# Substitutions in an antibody Fv directed at a cupredoxin domain

The target was a cupredoxin domain-containing protein from a Polyangiaceae bacterium: MRSTALGYLLLLAGCSDASTTQPPLPAGAVELKITVDEQGYHPAEARAPAGKPVRLVFTRTTDEGCGQQLVVPNQQIRRDLPLKEPVAVDIAMPSSGKVTFTCGMDMYQGAVVVQ

The starting binder was an antibody Fv: VH: QVQLQQSGAELVKPGASVKLSCKASGYTFTSPFMYWVKQRPGQGLEWIGEIDTDDGIANFNEKFKSKATLTVDKSSSTAYMQLSSLTSEDSAVYYCTRANGNIYWGQGTLVTVSA VL: DIQMTQSPASLSVSVGETVTITCRASENIRNELAWYQQKQGKSPQLLVYAAKNLGDGVPSRFSGSGSGTQYSLKINSLQSEDFGSYYCQHFYFTPMTFGGGTKLEIK

The predicted pose of the binder on its target:
């Protein structure tokens, strides 16, 4: 007998139910919300525990200034920030120090500091 | 008032190395990045690379990857660029630049490579 | 690498005229573009960042515009102190390349 039922099950596997615009928040992660305007990042400095995953959620509120692109240089992250659309950016916290993030032209700076 | 003070002009022989400095002063060291730019007479401006002044990690234009080495001394707020195996094509003015609400440029260092 | 094509290479104009300098990027740079002025024997100085935002202390006769791959610097009512060279630079991906420059000469 041919396995025609397997082909039908694959068709019904619910590939259409993929609301995968953001991955699930990692276990133990801290979520930090940051707004971006022509004054820069708000807050510009946040704190998180050493060695924990952190989800930064950026919302760009203006099309003015440097806020179109978010960069985390030491983690090779570069993400576009569409106007008024929240964007999740997952970073890894070091054992000490901070993670710096900037806009594309390095006119705005922010940091997540190990607490 | 942010200032970038670069080291003095250099006259060097082909095959030698030279180390240029760029000292930041003014307000607290806030931007993580220092950039370096080359200007030969009549050749315009070339981006050499960048260094994160917090962790010392550098990124380069591929053209300069084997030519330039970037370092930073946080305690003196000074960035360095070493140019190796000098040829006449390395004769130029070299600038350091930094963003902090503006894009600031050092006064430039003239390097002349002459036999 | 992203190439920046700047035009014109040189321009001779009178005080009081309006000047437009253009830069074309080889791909979309998402407004990550700066304009600089460089006077003879001096370092470049920022005029415009992020395509349209004036740098601090820059006279309002300067303006930046454009999007995507096409960008312009406009100087209204040219002053005698505006002569020199002008450069664009993108900040989208490394290397952050410059346009070839425009030498502005005042007649």
């Amino acid at each position: 007998m041919r396995s025609t039922a397997l082909g039908y099950l694959l068709l019904l596997a619910g590939c259409s139910d993929a609301s995968t615009t953001q991955p699930p928040l990692p276990a133990g992660a801290v979520e930090l919300k940051i707004t971006v305007d022509e004054q820069g990042y708000h807050p510009a400095e946040a704190r998180a525990p050493a060695g924990k995953p952190v989800r930064l959620v950026f919302t760009r509120t203006t099309d003015e200034g440097c806020g179109q692109q978010l960069v985390v240089p030491n983690q090779q992250i570069r993400r576009d920030l569409p106007l008024k659309e929240p964007v999740a950016v997952d970073i890894a916290m070091p054992s000490s120090g901070k993670v710096t993030f900037t806009c594309g032209m390095d006119m705005y700076q922010g940091a997540v500091v190990v607490q | 008032q942010v200032q970038l003070q670069q080291s003095g002009a250099e006259l060097v022989k082909p095959g030698a190395s030279v180390k240029l400095s760029c000292k930041a002063s003014g307000y607290t060291f806030t931007s993580p990045f220092m950039y370096w730019v080359k200007q030969r007479p009549g050749q315009g401006l070339e981006w050499i690379g960048e260094i994160d002044t917090d962790d010392g990690i550098a990124n380069f234009n591929e053209k300069f990857k084997s030519k330039a080495t970037l370092t930073v001394d946080k305690s003196s707020s000074t960035a360095y660029m070493q140019l190796s195996s000098l040829t006449s094509e390395d004769s130029a003015v070299y600038y350091c630049t930094r963003a902090n609400g503006n894009i600031y440029w050092g006064q430039g260092t003239l390097v002349t490579v002459s036999a | 690498d992203i190439q920046m094509t700047q035009s014109p290479a040189s321009l001779s104009v009178s005080v009081g005229e309006t000047v437009t300098i253009t830069c074309r990027a080889s791909e979309n740079i998402r407004n990550e573009l700066a304009w600089y002025q460089q006077k003879q024997g001096k370092s470049p100085q920022l005029l415009v960042y992020a395509a349209k935002n004036l740098g601090d202390g820059v006279p309002s006769r300067f303006s930046g515009s454009g999007s995507g791959t096409q960008y312009s610097l406009k100087i209204n009512s040219l002053q005698s102190e505006d002569f020199g060279s002008y450069y664009c630079q993108h900040f989208y991906f490394t290397p952050m390349t410059f346009g070839g420059g425009t030498k502005l000469e005042i007649k």

Binder residues carry the prefix H: (heavy chain) or L: (light chain), and target residues carry none. Numbering is sequential along each chain and follows no antibody scheme. All structures and binding outcomes were predicted by computation, and none was measured.

The site centred on the target loop G104–M107. The light chain initially surrounded M105 and reached E64, G65, Q69, R78 and D80, while the heavy chain hydrogen-bonded to D106 and lay against P73, M107 and Q109. Each step was compared with the reference, the best design up to that point, which only a predicted improvement could replace.

1. L:A34V/L:A50I enlarged two alanines that grazed M105, the second also lying near G65 and C66. Versus the reference, the variant was predicted to be the weaker binder. Both new side chains pressed against M105, and L:I50 against G65 and C66, but L:Y49 lost M105 and L:N53 lost its hydrogen bond to the G65 backbone. The added bulk may have displaced useful neighbours.

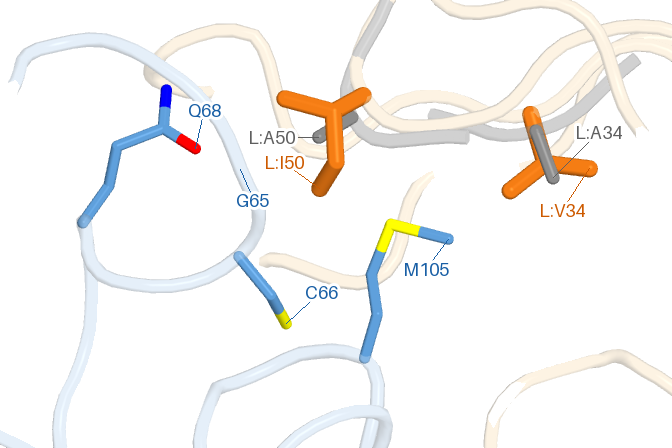
L:A34V/L:A50I is shown beside G65, C66, Q68 and M105, with old side chains in gray, new ones in orange and target residues in blue. Here and below, any dashes link polar atoms that lie close in one sampled model; the discussion ignores those that don't recur across predictions.

2. L:R30N replaced a CDR-L1 arginine that formed a salt bridge with D80. The substitution made predicted binding no different. Asparagine hydrogen-bonded to the same aspartate, suggesting that a neutral donor could stand in for the charge.

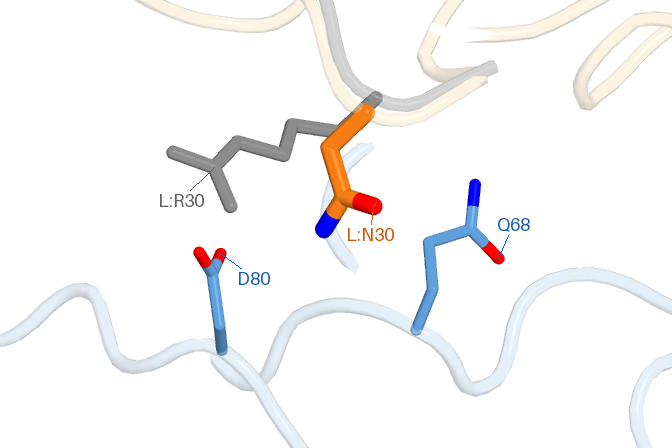
L:R30N is shown with Q68 and D80.

3. L:F91K put lysine in place of a CDR-L3 phenylalanine resting on M105. Under this substitution, modelled binding was better, and the variant became the reference. Lysine, whose charged tip sits on a long hydrocarbon stem, kept the M105 contact. Elsewhere, H:T30 gained a hydrogen bond to Q109 and H:S31 settled against that residue, so the benefit may have come from better seating of the heavy chain.

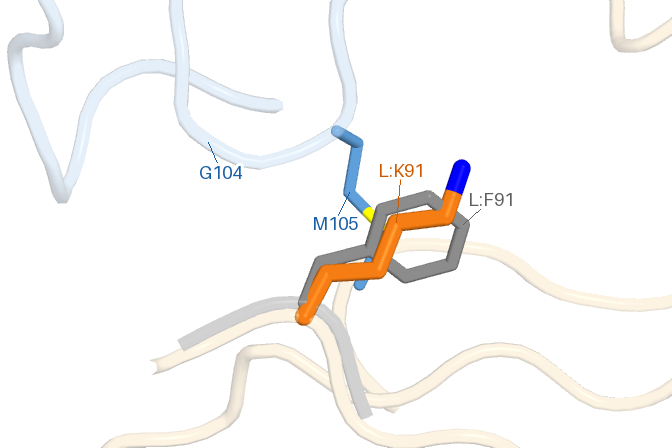
L:F91K is shown with G104 and M105, the old binder laid onto the new pose.

4. L:A34S/L:Y49F added a hydroxyl at the edge of M105 and removed one from a framework tyrosine lying against C66, M105 and M107. The predicted call was reduced binding. The pose shifted, L:F49 exchanged M105 for G65, L:S34 remained marginal, and H:T30 lost its bond to Q109. Poorer coverage of M105 was a plausible cause, although neither substitution was tested alone.

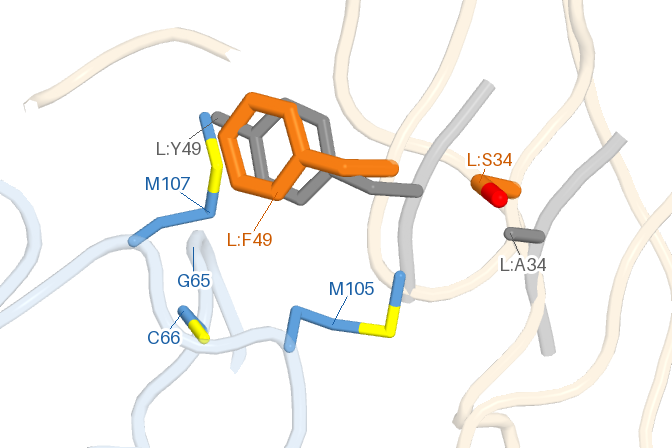
L:A34S/L:Y49F is shown with G65, C66, M105 and M107.

5. H:D52M replaced a CDR-H2 aspartate hydrogen-bonded to N74. The change did not appreciably alter the binder's computed affinity. In a shifted pose, methionine lay against P73 and N74. Packing was also gained at T102, M107 and Q109, while L:Y92 left Q69, and these gains and losses apparently balanced.

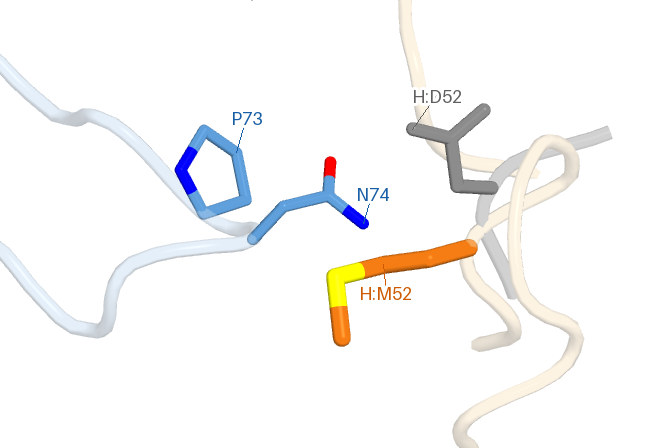
H:D52M is shown with P73 and N74.

6. H:D52A/L:Y49I shortened the same partner of N74 and removed the aromatic ring covering C66, M105 and M107. The prediction flagged this pair as binding far more loosely than the reference. The alanine only brushed P73 and N74, the isoleucine missed C66, and the pose moved, separating H:T30 and H:S31 from Q109. New contacts, including a salt bridge from H:E50 to R78, seemingly could not offset weakening both patches at once.

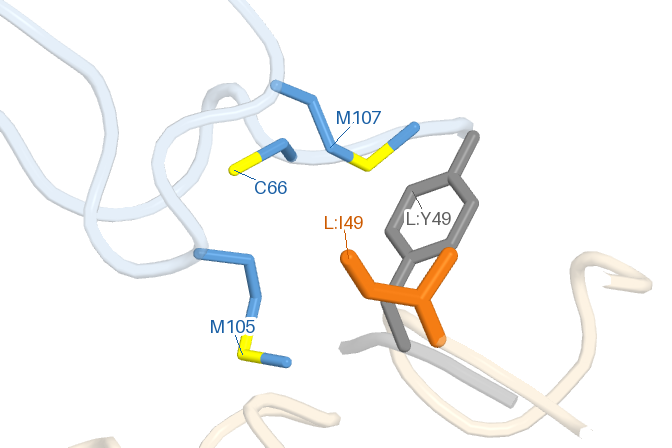
L:Y49I is shown with C66, M105 and M107.

7. H:D55L replaced another aspartate hydrogen-bonded to N74. Versus the reference, the variant was expected to be an equally good binder. Leucine rested against N74, and L:Y92 gained packing with R78. As in step 5, nonpolar contact appeared to compensate for a lost hydrogen bond.

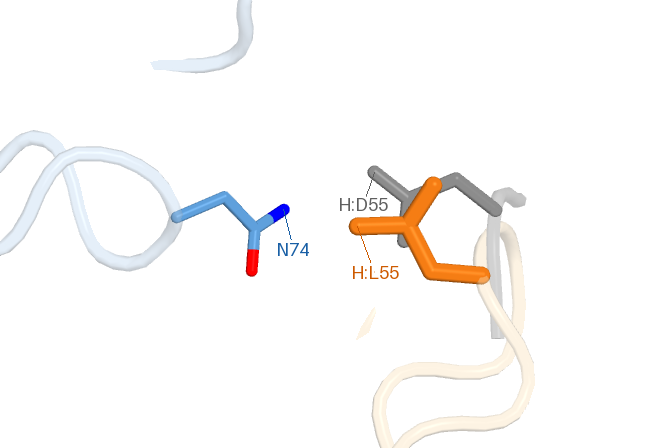
H:D55L is shown with N74.

8. H:Y35G removed a CDR-H1 side chain that hydrogen-bonded to D106. The substitution made predicted binding weaker. Glycine had no consistent contact with the target, and the binder adopted a different pose, suggesting that the tyrosine had helped to orient it on the central loop.

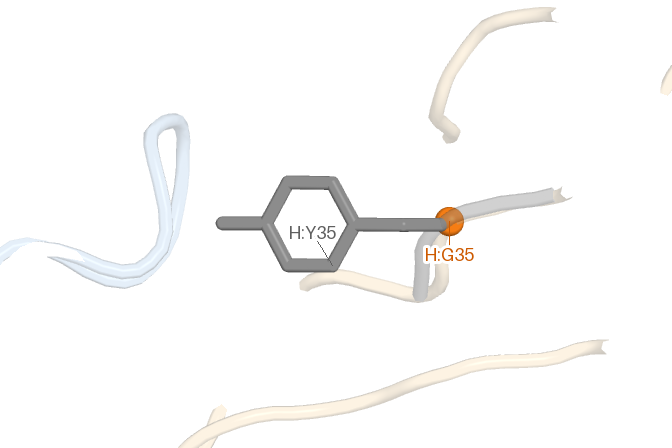
H:Y35G is shown with the old binder laid onto the new pose and no target residue near enough to draw.

9. L:K91L exchanged the lysine on M105 for a branched hydrophobic residue. Under this substitution, modelled binding was far worse. Leucine still met M105, but the pose shifted, H:S31 left Q109, and L:E32 lost a hydrogen bond to Q68. Touching the methionine thus seemed insufficient, and the charge or flexibility of lysine may have mattered.

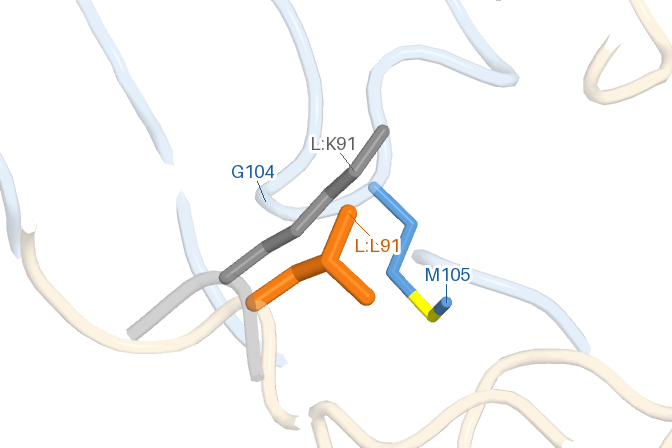
L:K91L is shown with G104 and M105.

10. H:G101F/L:R30I altered a CDR-H3 glycine that skimmed M107 and the arginine paired with D80. The predicted call was a decline in binding. In a shifted pose, phenylalanine reached Q39, G40 and Y108, and its backbone hydrogen-bonded to that of M107. Isoleucine, however, scarcely met Q68, Q69 or D80, and other binder residues lost contacts with Q68, Q69 and Q109. The new surface probably did not repay these losses.

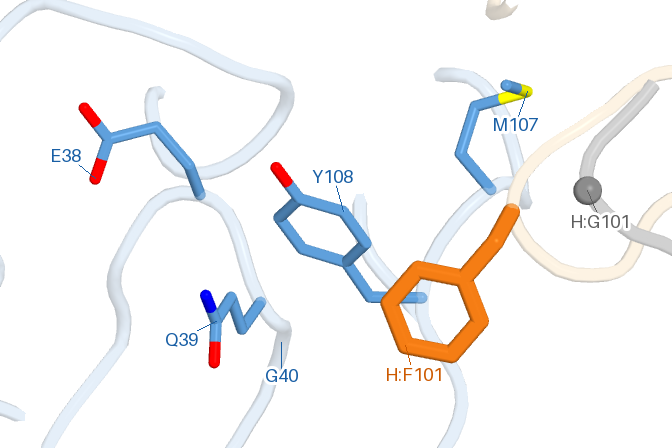
H:G101F is shown with E38, Q39, G40, M107 and Y108.

11. L:R30N/L:N53Q again replaced the arginine at D80 and lengthened a CDR-L2 asparagine that touched G65 and bonded to its backbone. The change increased the binder's computed affinity, and both substitutions were carried forward. Glutamine kept the G65 contacts and added packing and a hydrogen bond with E64, while L:N30 bonded to D80 and L:Y92 lay against it. Because L:R30N alone had been neutral on an earlier reference, the longer reach of glutamine was the likelier cause.

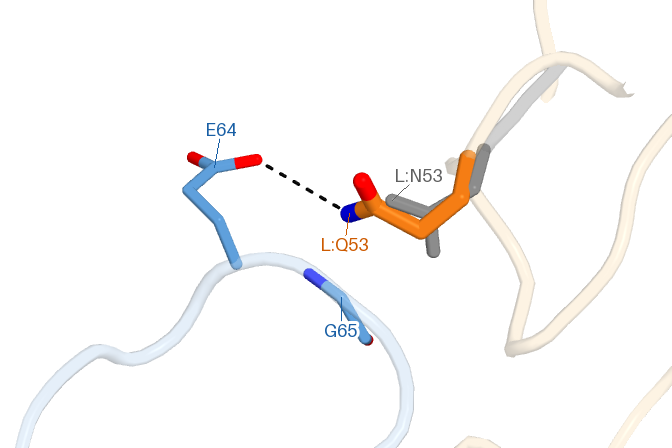
L:N53Q is shown with E64 and G65.

12. H:P32H/H:F33K replaced adjacent CDR-H1 residues resting on T100 and P73, respectively. The prediction flagged the pair as binding more loosely than the reference. Histidine hydrogen-bonded to Q109, lysine stayed on P73, and bonds appeared elsewhere to M107 and R78. However, H:S31 lost D106 and Q109, and L:Y49 lost M105. Removing the rigid proline, the aromatic ring or both may have unsettled the loop.

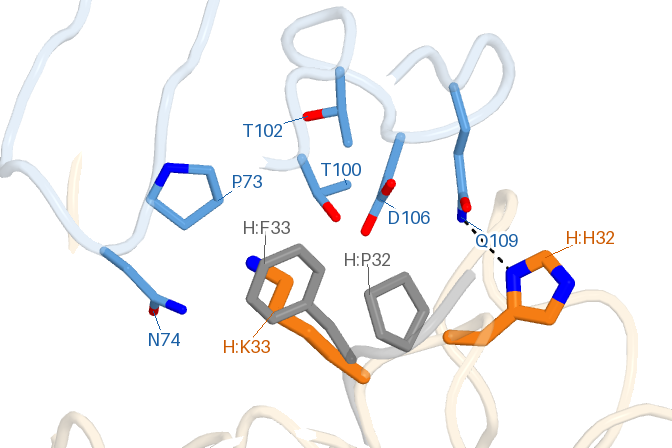
H:P32H/H:F33K is shown with P73, N74, T100, T102, D106 and Q109.

13. L:E32V replaced a CDR-L1 glutamate that hydrogen-bonded to Q68 and lay against Q68, Q69, G104 and M105. Versus the reference, the variant was predicted to be the stronger binder, and it was retained. Valine preserved the packing without that bond, L:N30 bonded to the Q68 backbone, and H:F33 and H:D54 gained contact with T100 and K98, respectively. A compact nonpolar group was probably cheaper to bury beside methionine than a carboxylate.

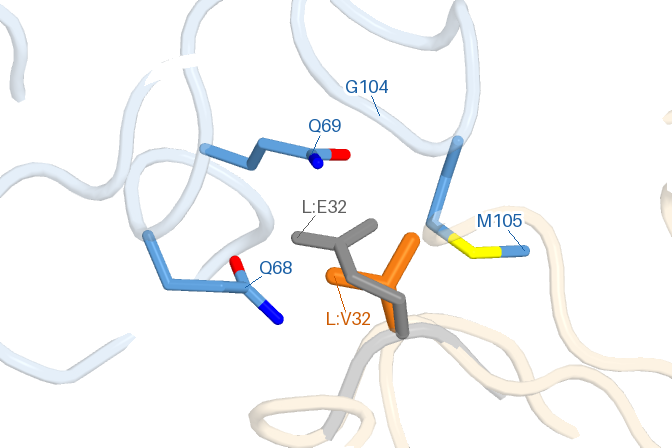
L:E32V is shown with Q68, Q69, G104 and M105.

14. H:G101K/L:K91F changed the glycine near M107 and restored phenylalanine where lysine touched M105 and bonded through its backbone to R78. The pair made predicted binding far weaker. Local contacts persisted, yet H:F33 lost T100 and T102, and H:Y35 lost its bond to D106. Steps 3 and 9 pointed to the loss of L:K91, although H:G101K may have contributed and the contacts did not explain the preference for lysine.

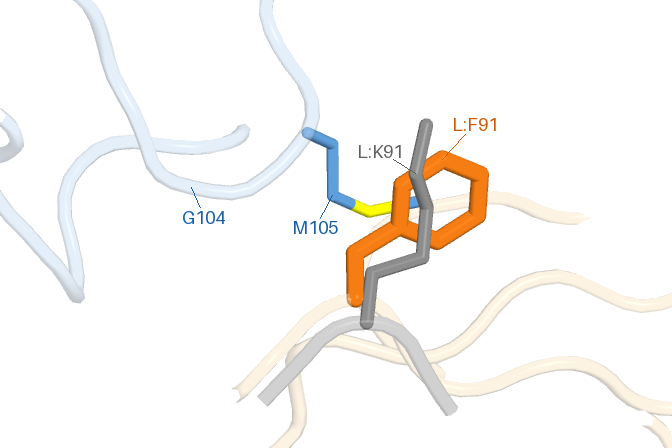
L:K91F is shown with G104 and M105, the old binder laid onto the new pose.

15. H:F33I/L:N30L replaced the ring spanning P73, T100 and T102 and the amide bonded to D80 and the Q68 backbone. Under these substitutions, modelled binding was worse. Isoleucine retained only P73, while leucine bonded to Q68 through its own backbone and merely leaned on D80. Packing at K98 and Q69 also diminished. Either the lost ring or the lost polar partner for D80 could have been responsible.

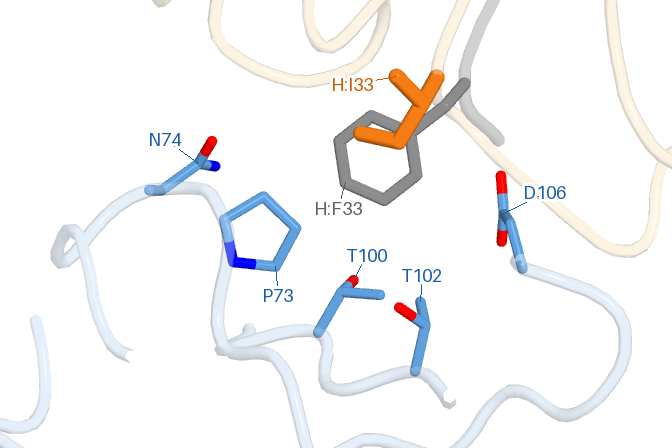
H:F33I is shown with P73, N74, T100, T102 and D106.

16. H:F33Y/H:D55N added a hydroxyl to the ring on P73, T100 and T102 and neutralised an aspartate bonded to N74. The predicted call was essentially unchanged binding, so the reference stood. Tyrosine held P73 and T102, asparagine hardly reached N74, and H:D54 lost its packing with K98. Keeping an aromatic ring may have preserved enough of the interface.

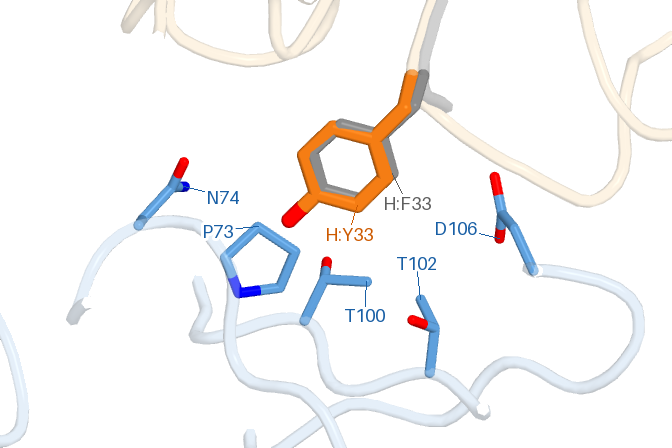
H:F33Y is shown with P73, N74, T100, T102 and D106.

The best design was that of step 13, carrying L:R30N/L:E32V/L:N53Q/L:F91K. It was predicted to bind far better than the starting Fv, and its interface was modelled with confidence.

Its sequence was: VH: QVQLQQSGAELVKPGASVKLSCKASGYTFTSPFMYWVKQRPGQGLEWIGEIDTDDGIANFNEKFKSKATLTVDKSSSTAYMQLSSLTSEDSAVYYCTRANGNIYWGQGTLVTVSA VL: DIQMTQSPASLSVSVGETVTITCRASENINNVLAWYQQKQGKSPQLLVYAAKQLGDGVPSRFSGSGSGTQYSLKINSLQSEDFGSYYCQHKYFTPMTFGGGTKLEIK

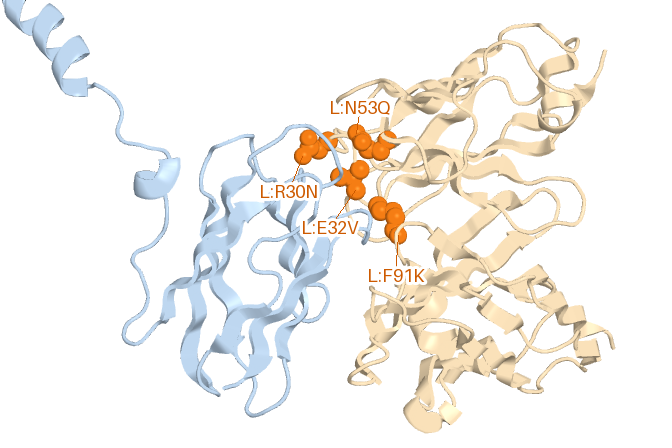
The final complex is shown with the target in pale blue, the binder in pale orange and the side chains that differ from the start as orange spheres.

Overall, the predictions favoured a light chain that enclosed M105 with lysine at L:91 and a compact nonpolar residue at L:32, and that offered hydrogen-bond donors to the flanking acids: glutamine at L:53 for E64, and asparagine or arginine at L:30 for D80. L:Y92 supplied further contacts with Q69, R78 and D80, but was never varied. In the heavy chain, the predictions favoured H:Y35 as a partner for D106, whereas H:52 and H:55, facing N74, each tolerated a sizeable nonpolar residue.

Paired substitutions suggested, less certainly, keeping tyrosine at L:49 over C66 and M107, proline at H:32, an aromatic ring at H:33 over P73 and T102, and glycine at H:101. The changes to avoid, on these predictions, were leucine or phenylalanine at L:91, glycine at H:35, added bulk at L:34 and L:50 together, and probably a hydrophobic residue at L:30.